# Worked Mutations in an Antibody Fv Against an EVE Domain-Containing Protein

The target is an EVE domain-containing protein from Burkholderiales.

Target sequence: MSQPTRFWRFSYDTEADVQRMVSEGTLLPATLGLRSQKYDPDDCVARRVRTGDGVFLAKYDPDLGVGTIVAIGVFQNQKPANRVSWKSMRKTVSPNPQGGVPPWRERCFLFEGTRAEAYNFAADFQIHFPGV

Starting antibody Fv, the first reference: VH: DVQLQESGPSLVKPSQTLSLTCSVTGDSITGGINSWIRKFPGNRLEYMGYVLSETDIFYNPSLKSRISITRDTSKNQYYLDLNSVTTEDTATYYCANGILAYWGQGTLVTVSA VL: DIVLTQSPATLSVTPGNSVSLSCRASQSIYDLLHWYQQKSHESPRLLIKYASTLMSGIPSRFRGRGRGTRFRLSINSVETEDFGMYFCQQFVIAPLTFGGGTKLEIK

A model of the two together, with the target as the first chain:
Amino acid sequence: MSQPTRFWRFSYDTEADVQRMVSEGTLLPATLGLRSQKYDPDDCVARRVRTGDGVFLAKYDPDLGVGTIVAIGVFQNQKPANRVSWKSMRKTVSPNPQGGVPPWRERCFLFEGTRAEAYNFAADFQIHFPGV
Amino acid sequence: DVQLQESGPSLVKPSQTLSLTCSVTGDSITGGINSWIRKFPGNRLEYMGYVLSETDIFYNPSLKSRISITRDTSKNQYYLDLNSVTTEDTATYYCANGILAYWGQGTLVTVSA
Amino acid sequence: DIVLTQSPATLSVTPGNSVSLSCRASQSIYDLLHWYQQKSHESPRLLIKYASTLMSGIPSRFRGRGRGTRFRLSINSVETEDFGMYFCQQFVIAPLTFGGGTKLEIK
Repeated sequence: MSQPTRFWRFSYDTEADVQRMVSEGTLLPATLGLRSQKYDPDDCVARRVRTGDGVFLAKYDPDLGVGTIVAIGVFQNQKPANRVSWKSMRKTVSPNPQGGVPPWRERCFLFEGTRAEAYNFAADFQIHFPGV
Repeated sequence: DVQLQESGPSLVKPSQTLSLTCSVTGDSITGGINSWIRKFPGNRLEYMGYVLSETDIFYNPSLKSRISITRDTSKNQYYLDLNSVTTEDTATYYCANGILAYWGQGTLVTVSA
Repeated sequence: DIVLTQSPATLSVTPGNSVSLSCRASQSIYDLLHWYQQKSHESPRLLIKYASTLMSGIPSRFRGRGRGTRFRLSINSVETEDFGMYFCQQFVIAPLTFGGGTKLEIK
């Protein structure tokens, strides 16, 4: 299977929710966090995600100024559209130099093109989803 | 209660390298952004850069290749090296972490022949 | 780079009166703006994070407002300890940038 070229970031409410999502192979939109009309998680899942898109569960730490990724996955070709093949991971990233902080504060955000290249997300997917 | 303290020379000659140390107590420097900022005469603040890890470092383009920021996690310290200084680099230098909530006391560095 | 413009440069006030300081950004910075106070011979002190969230230990007479490109810091009933420099700072993207400051001084 080809590697993702589109990389979603979704927030989560609790570690228990992360464990549930990973064990059940689902994505449950967070209820807590920055609310934005442009980046509504329910709409992102229903209308914007595509089979084979990469996805991270991650939060912005508003005091340390960094992003922490706790799961990596790929959207599956199944109904409902929130089915994800998850693997656990932990990685801290700076929102800088080129991505900036705003994408990390939204409850969901799509990284693609040069913004995704700046984070080298493709390398993370090669490590966790090799040989496809 | 996080504390930061700058140390280094207070006088540096033009063309030399300015080297400063930030010593941090009360929390680990790992996992967070560790920044250097300077304040010029006339109250202008300039963000110089940060180190998060050995592979996640930012330098202000205004300093081009003159700046290096490094860390030693075993000593809980991070460092500023500013090469080829001129009198325009005279400023009070601060270290700060995270979203810049905690700052050191600052150290005045004068660049003078 | 994101430019922050503070006004006025100097604000003279009699203790007990209220004041408002402005910070304008050259592009939208959402609510990713921080306010600092710097008194003579001290390092900057973070007063307000994310435009409106008061840091622990900061008196409630301080209030931050705004988002997008226009921000204000208000001080109700200025006290003698409030005199000094005030800076705004954006935390959207590096290089992080600061405003030129507003000096709050006794009238």

Nothing here has been tested at the bench: the structures and the effects of every mutation are model-based predictions. Residues are numbered sequentially along each chain shown; H: and L: mark the antibody's heavy and light chains, and residues without a prefix belong to the target.

## Isoleucine in place of L:Leu32

Is the predicted effect of isoleucine in place of L:Leu32 on affinity positive, negative, or null?

Negative, and the predicted loss is large. L:Leu32 sits in CDR-L1 and, in the reference, packs against Val101, Pro102 and Arg105 on a target helix. With isoleucine, the model no longer settles on a reliable placement of the antibody. The two side chains are equally greasy and equal in size, so the likely culprit is shape: isoleucine branches closer to the backbone. The reference keeps L:Leu32.

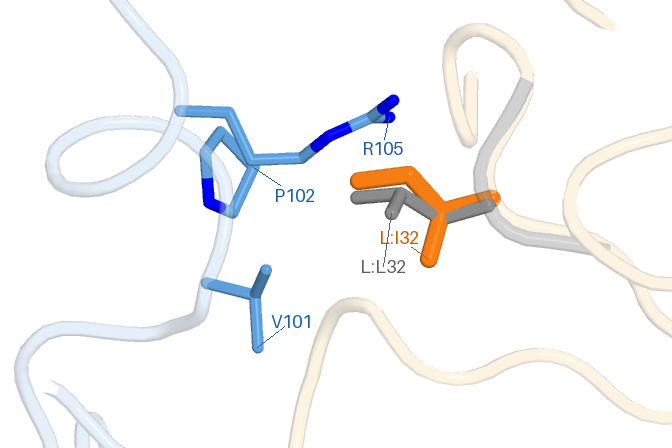
Isoleucine in place of L:Leu32, laid onto the earlier design's pose, with the old side chain in gray, the new one in orange and target residues Val101, Pro102 and Arg105 in blue. The close-ups each come from a single predicted structure, whose polar contacts are dashed; the text counts only contacts that most of the models share.

## Threonine in place of H:Phe58

What does threonine in place of H:Phe58 do to predicted affinity for the target?

It leaves it about unchanged. H:Phe58, in CDR-H2, lays its ring on Pro97 in a target loop. Threonine is smaller and has no ring; it gives up that packing and only grazes Asn96. Since the prediction hardly moves, the ring's contact with Pro97 probably contributes little here. The mutation is not carried forward, and H:Phe58 stays.

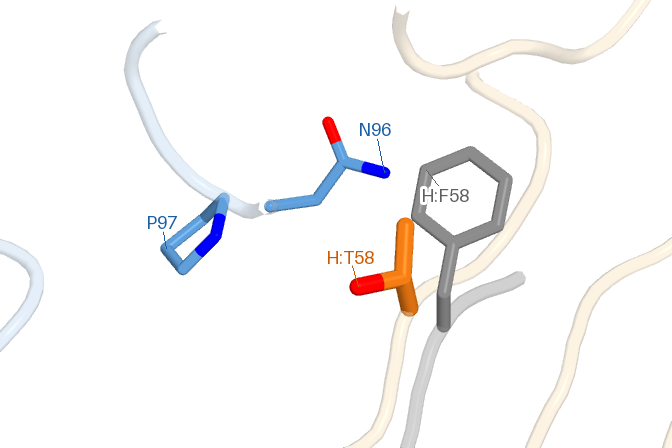
Threonine in place of H:Phe58, shown with target residues Asn96 and Pro97.

## Lysine in place of L:Tyr30

Does lysine in place of L:Tyr30 compromise predicted binding?

Yes, severely, according to the model. L:Tyr30 belongs to CDR-L1 and packs on Pro102 of the target helix. Once lysine replaces it, no dependable arrangement of the two proteins emerges. Lysine brings a positive charge to a region where the target already presents Arg105, so repulsion between like charges is a plausible reason. The reference retains L:Tyr30.

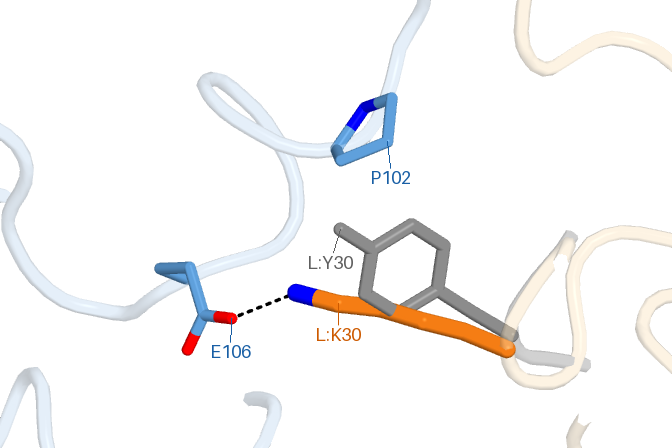
Lysine in place of L:Tyr30, shown with target residues Pro102 and Glu106.

## Alanine in place of H:Gly98

Any predicted binding penalty from alanine in place of H:Gly98?

Yes, a large one. H:Gly98 lies in CDR-H3 and makes only slight contact with Asp63 and Leu64, in a target loop. Alanine adds a single methyl group, yet the modelled complex loses its definition. Contacts this light do not explain so large a loss; perhaps the loop needs glycine's small size or flexibility. H:Gly98 remains in the reference.

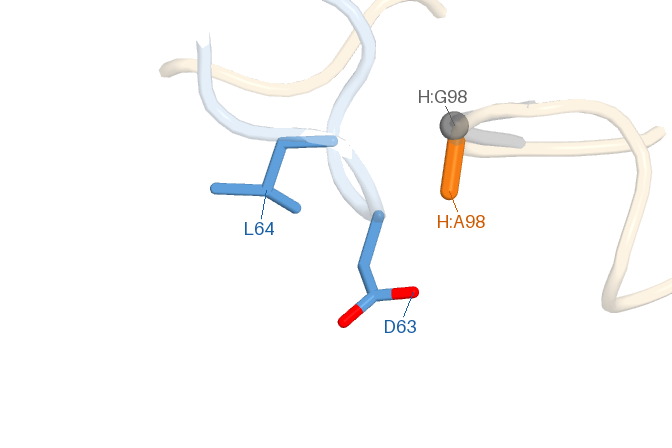
Alanine in place of H:Gly98, laid onto the earlier design's pose, with target residues Asp63 and Leu64.

## Glycine in place of L:Val92

Does the variant with glycine in place of L:Val92 retain, exceed, or fall short of the reference's predicted binding?

It falls far short of it. L:Val92, in CDR-L3, does two jobs: its backbone hydrogen-bonds to the backbone of Val101, and its side chain packs on Pro102. Glycine has a backbone but no side chain to offer Pro102, and the model cannot place this variant with any certainty. Losing that nonpolar surface probably contributes. L:Val92 stays.

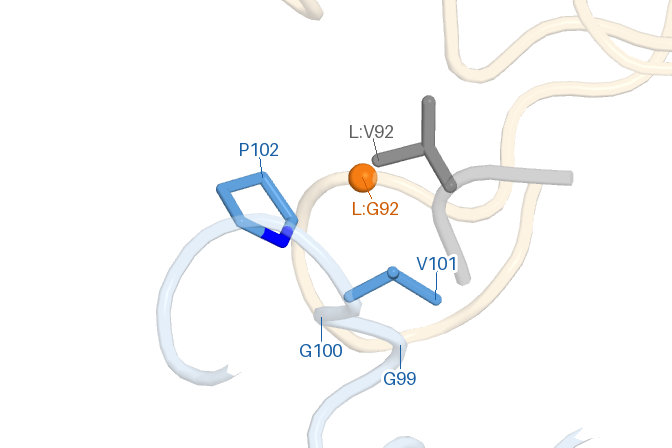
Glycine in place of L:Val92, shown with target residues Gly99, Gly100, Val101 and Pro102.

## Arginine in place of L:Lys49

Is the predicted effect of arginine in place of L:Lys49 on affinity positive, negative, or null?

Positive: the variant is predicted to bind better. L:Lys49 is a light-chain framework residue that forms a salt bridge with Asp63 in a target loop. Arginine is also positively charged and keeps that salt bridge. Elsewhere, H:Ile99 in CDR-H3 loses both its backbone hydrogen bond with Asp63 and its packing there. The listed contacts therefore do not account for the gain. The mutation is carried forward, and the reference now has L:Arg49.

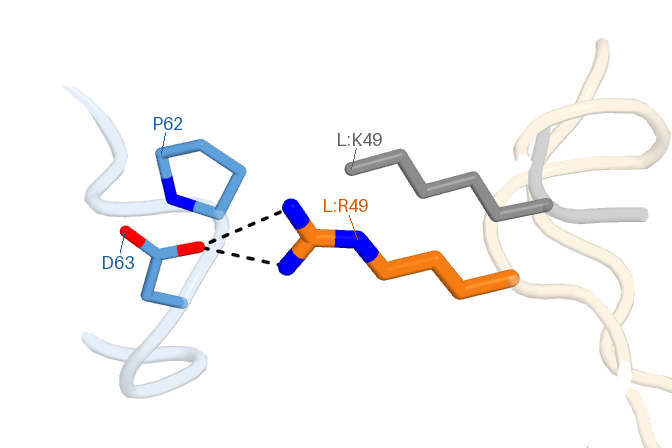
Arginine in place of L:Lys49, shown with target residues Pro62 and Asp63.

## Lysine in place of L:Ile93

What does lysine in place of L:Ile93 do to predicted affinity for the target?

It lowers it, by a large margin. L:Ile93 is a CDR-L3 residue whose nonpolar side chain packs on Gly99 and Gly100, in a target loop. Lysine puts a long, charged chain in its place, and the computed complex is no longer trustworthy. A likely reason is that a charge is poorly suited to a spot where the reference makes only nonpolar packing. L:Ile93 is kept.

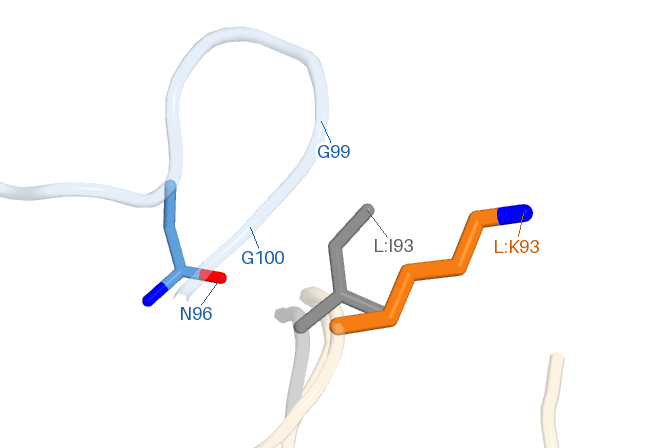
Lysine in place of L:Ile93, laid onto the earlier design's pose, with target residues Asn96, Gly99 and Gly100.

## Threonine in place of H:Tyr50

Does threonine in place of H:Tyr50 compromise predicted binding?

Yes, and the predicted damage is large. H:Tyr50, in CDR-H2, both hydrogen-bonds to Ser94 and packs on it. Threonine also carries a hydroxyl but is much smaller and has no aromatic ring, and with it the model finds no pose it can stand behind. The missing bulk of the ring is the probable cause. The reference holds on to H:Tyr50.

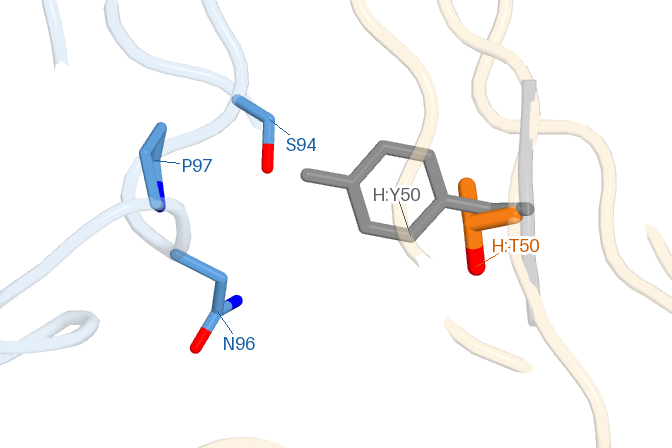
Threonine in place of H:Tyr50, laid onto the earlier design's pose, with target residues Ser94, Asn96 and Pro97.

## Glutamate in place of L:Tyr30

Any predicted binding penalty from glutamate in place of L:Tyr30?

None; the model counts it as a bonus. The tyrosine in CDR-L1 packs on Pro102. Glutamate keeps a contact with Pro102 and adds a salt bridge to Arg105 on the same helix. The new pairing of opposite charges is the likely source of the gain, and it fits the poor prediction for positively charged lysine at this position. The mutation is carried forward: the reference now has L:Glu30 alongside L:Arg49.

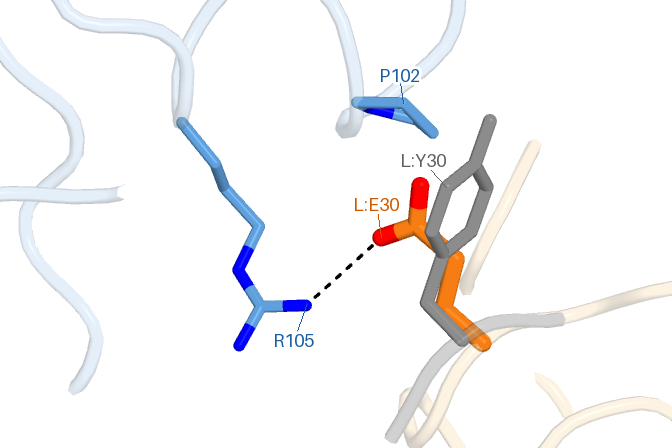
Glutamate in place of L:Tyr30, shown with target residues Pro102 and Arg105.

## Asparagine in place of H:Tyr50

Does the variant with asparagine in place of H:Tyr50 retain, exceed, or fall short of the reference's predicted binding?

It falls far short of it. In the current reference, H:Tyr50 hydrogen-bonds to Ser94 and packs on Ser94 and Pro97. Asparagine can form hydrogen bonds, but it is small and not aromatic, and confidence in the modelled complex collapses. As with threonine, a polar group without the ring appears not to be enough. H:Tyr50 stays.

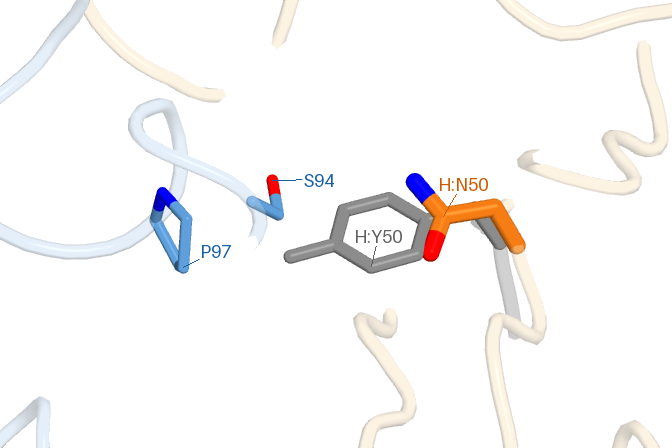
Asparagine in place of H:Tyr50, laid onto the earlier design's pose, with target residues Ser94 and Pro97.

## Isoleucine in place of H:Leu52

Is the predicted effect of isoleucine in place of H:Leu52 on affinity positive, negative, or null?

Negative, with a large predicted loss. H:Leu52, in CDR-H2, packs along Thr92, Val93 and Ser94, where a target strand runs into a loop. The isoleucine variant yields no complex the model is sure of. Size and greasiness are matched, so the different branching of the side chain is the likeliest reason, though the contacts alone do not prove it. H:Leu52 remains.

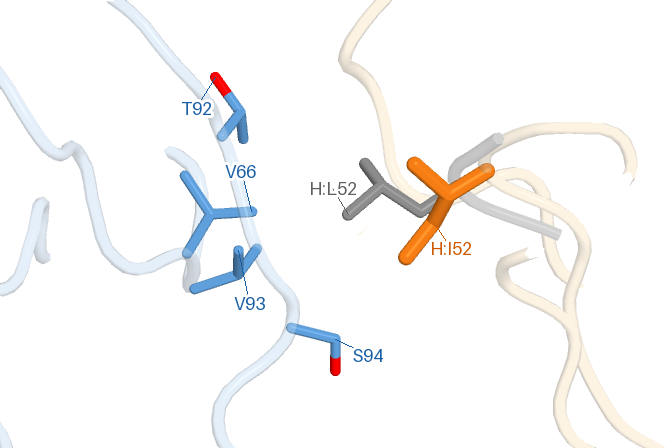
Isoleucine in place of H:Leu52, laid onto the earlier design's pose, with target residues Val66, Thr92, Val93 and Ser94.

## Arginine in place of L:Phe91, with tyrosine in place of L:Leu96

What do arginine in place of L:Phe91 and tyrosine in place of L:Leu96, made together, do to predicted affinity for the target?

They raise it. Both residues are in CDR-L3, and neither does much at the interface before or after: L:Phe91 lightly touches Tyr60, Asn96 and Val101, while L:Arg91 grazes only Val101; L:Leu96 brushes Asn96, and L:Tyr96 brushes Pro95. The clearer changes are elsewhere. The backbone of H:Gly31 gains a hydrogen bond to Thr92, H:Asp56 gains one to Ser94, and L:Leu32 loses its packing on Pro102. Those new bonds may help, but the trial cannot say which mutation matters. Both are carried forward.

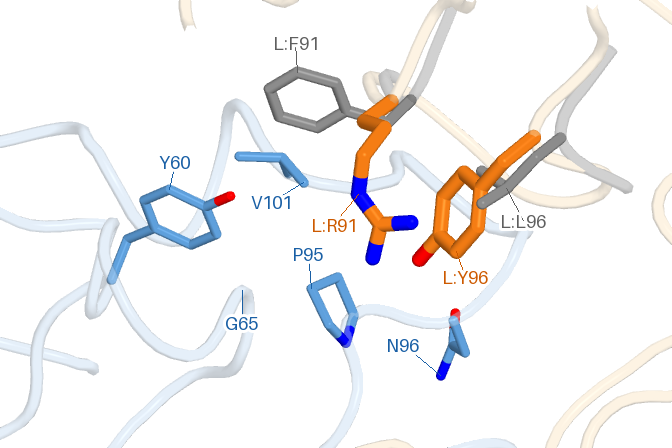
Arginine in place of L:Phe91 and tyrosine in place of L:Leu96, shown with target residues Tyr60, Gly65, Pro95, Asn96 and Val101.

## Valine in place of L:Arg49

Does valine in place of L:Arg49 compromise predicted binding?

Yes, the model expects weaker binding. L:Arg49 holds a salt bridge with Asp63. Valine is uncharged and makes no lasting contact with the target, so the loss of that charge pairing is the likely reason. The reference keeps L:Arg49.

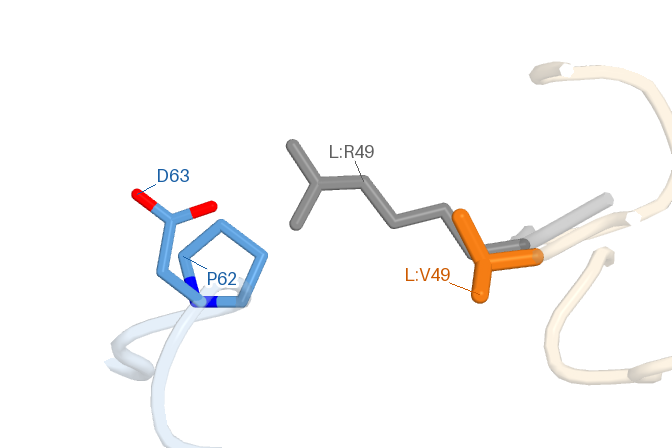
Valine in place of L:Arg49, shown with target residues Pro62 and Asp63.

## Phenylalanine in place of H:Tyr50

Any predicted binding penalty from phenylalanine in place of H:Tyr50?

None to speak of, and no bonus either. Phenylalanine retains the aromatic ring and its packing on Ser94 but drops tyrosine's hydrogen bond to Ser94. Set beside the threonine and asparagine variants, this suggests that the ring matters more than the hydroxyl. The mutation is not adopted, and H:Tyr50 stays.

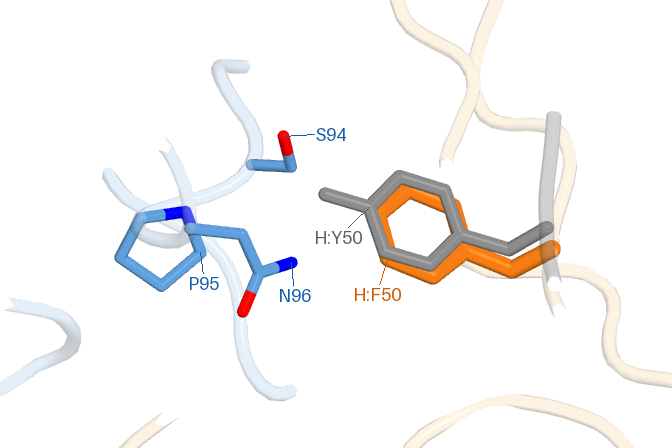
Phenylalanine in place of H:Tyr50, shown with target residues Ser94, Pro95 and Asn96.

## Lysine in place of H:Gly32, with lysine in place of L:Arg49

Does the variant with lysine in place of both H:Gly32 and L:Arg49 retain, exceed, or fall short of the reference's predicted binding?

It roughly retains it. H:Gly32, in CDR-H1, has no steady contact with the target, whereas H:Lys32 packs on Leu64. At the other site, L:Lys49 preserves the salt bridge with Asp63, as expected of another positive side chain. Because the two changes come together, their separate effects stay hidden. Neither is carried forward.

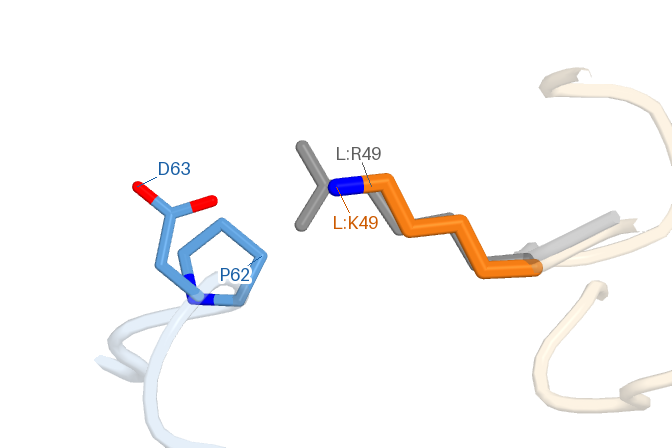
Lysine in place of L:Arg49, shown with target residues Pro62 and Asp63.

## Lysine in place of H:Gly32

Is the predicted effect of lysine in place of H:Gly32 alone on affinity positive, negative, or null?

Null, or close to it. H:Lys32 again packs on Leu64, but the neighboring H:Gly31 loses its backbone hydrogen bond to Thr92. The gain and the loss may offset each other. The reference keeps H:Gly32.

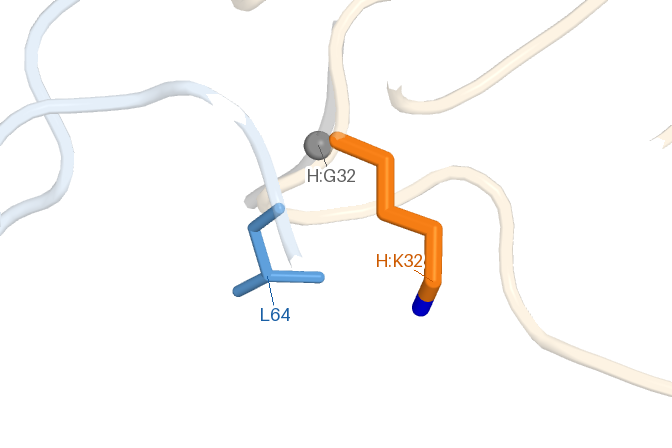
Lysine in place of H:Gly32, shown with target residue Leu64.

## The resulting design

The overall best is the reference carrying L:Glu30, L:Arg49, L:Arg91 and L:Tyr96. It is predicted to bind far better than the starting antibody.

Final design: VH: DVQLQESGPSLVKPSQTLSLTCSVTGDSITGGINSWIRKFPGNRLEYMGYVLSETDIFYNPSLKSRISITRDTSKNQYYLDLNSVTTEDTATYYCANGILAYWGQGTLVTVSA VL: DIVLTQSPATLSVTPGNSVSLSCRASQSIEDLLHWYQQKSHESPRLLIRYASTLMSGIPSRFRGRGRGTRFRLSINSVETEDFGMYFCQQRVIAPYTFGGGTKLEIK

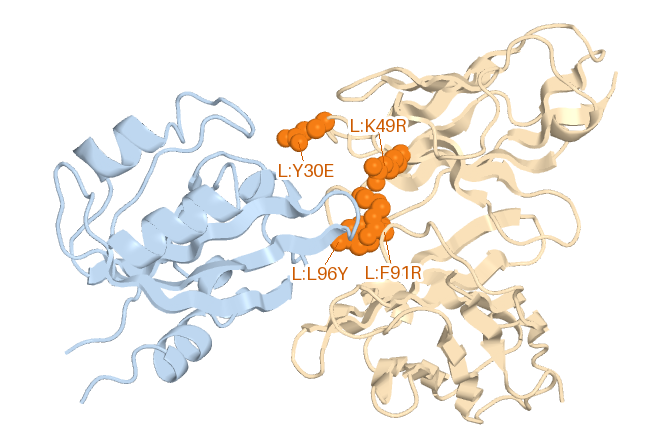
The whole final complex, with the target in pale blue, the binder in pale orange and the side chains that differ from the start as orange spheres.

## What this target wants from a binder

The predictions favor matching charge at two places. Near Arg105, position L:30 does best with a negative side chain, glutamate, and fares badly with lysine. Facing Asp63, L:49 wants a positive one: arginine improves on lysine in the starting design, though the later paired trial shows little difference, and valine is worse.

They also favor well-fitted nonpolar packing. Leucine is preferred over isoleucine at both L:32, against the Val101 to Arg105 helix, and H:52, against Thr92 to Ser94. L:Val92 and L:Ile93 are best left nonpolar; glycine at the first and lysine at the second are to be avoided. At H:50, beside Ser94, an aromatic ring is favored, with or without a hydroxyl, over small polar residues. H:Gly98 should stay glycine, for reasons the contacts leave open.

H:58 and H:32 look tolerant of the changes tried. Arginine at L:91 and tyrosine at L:96 are favored only as a pair; their separate worth is unknown.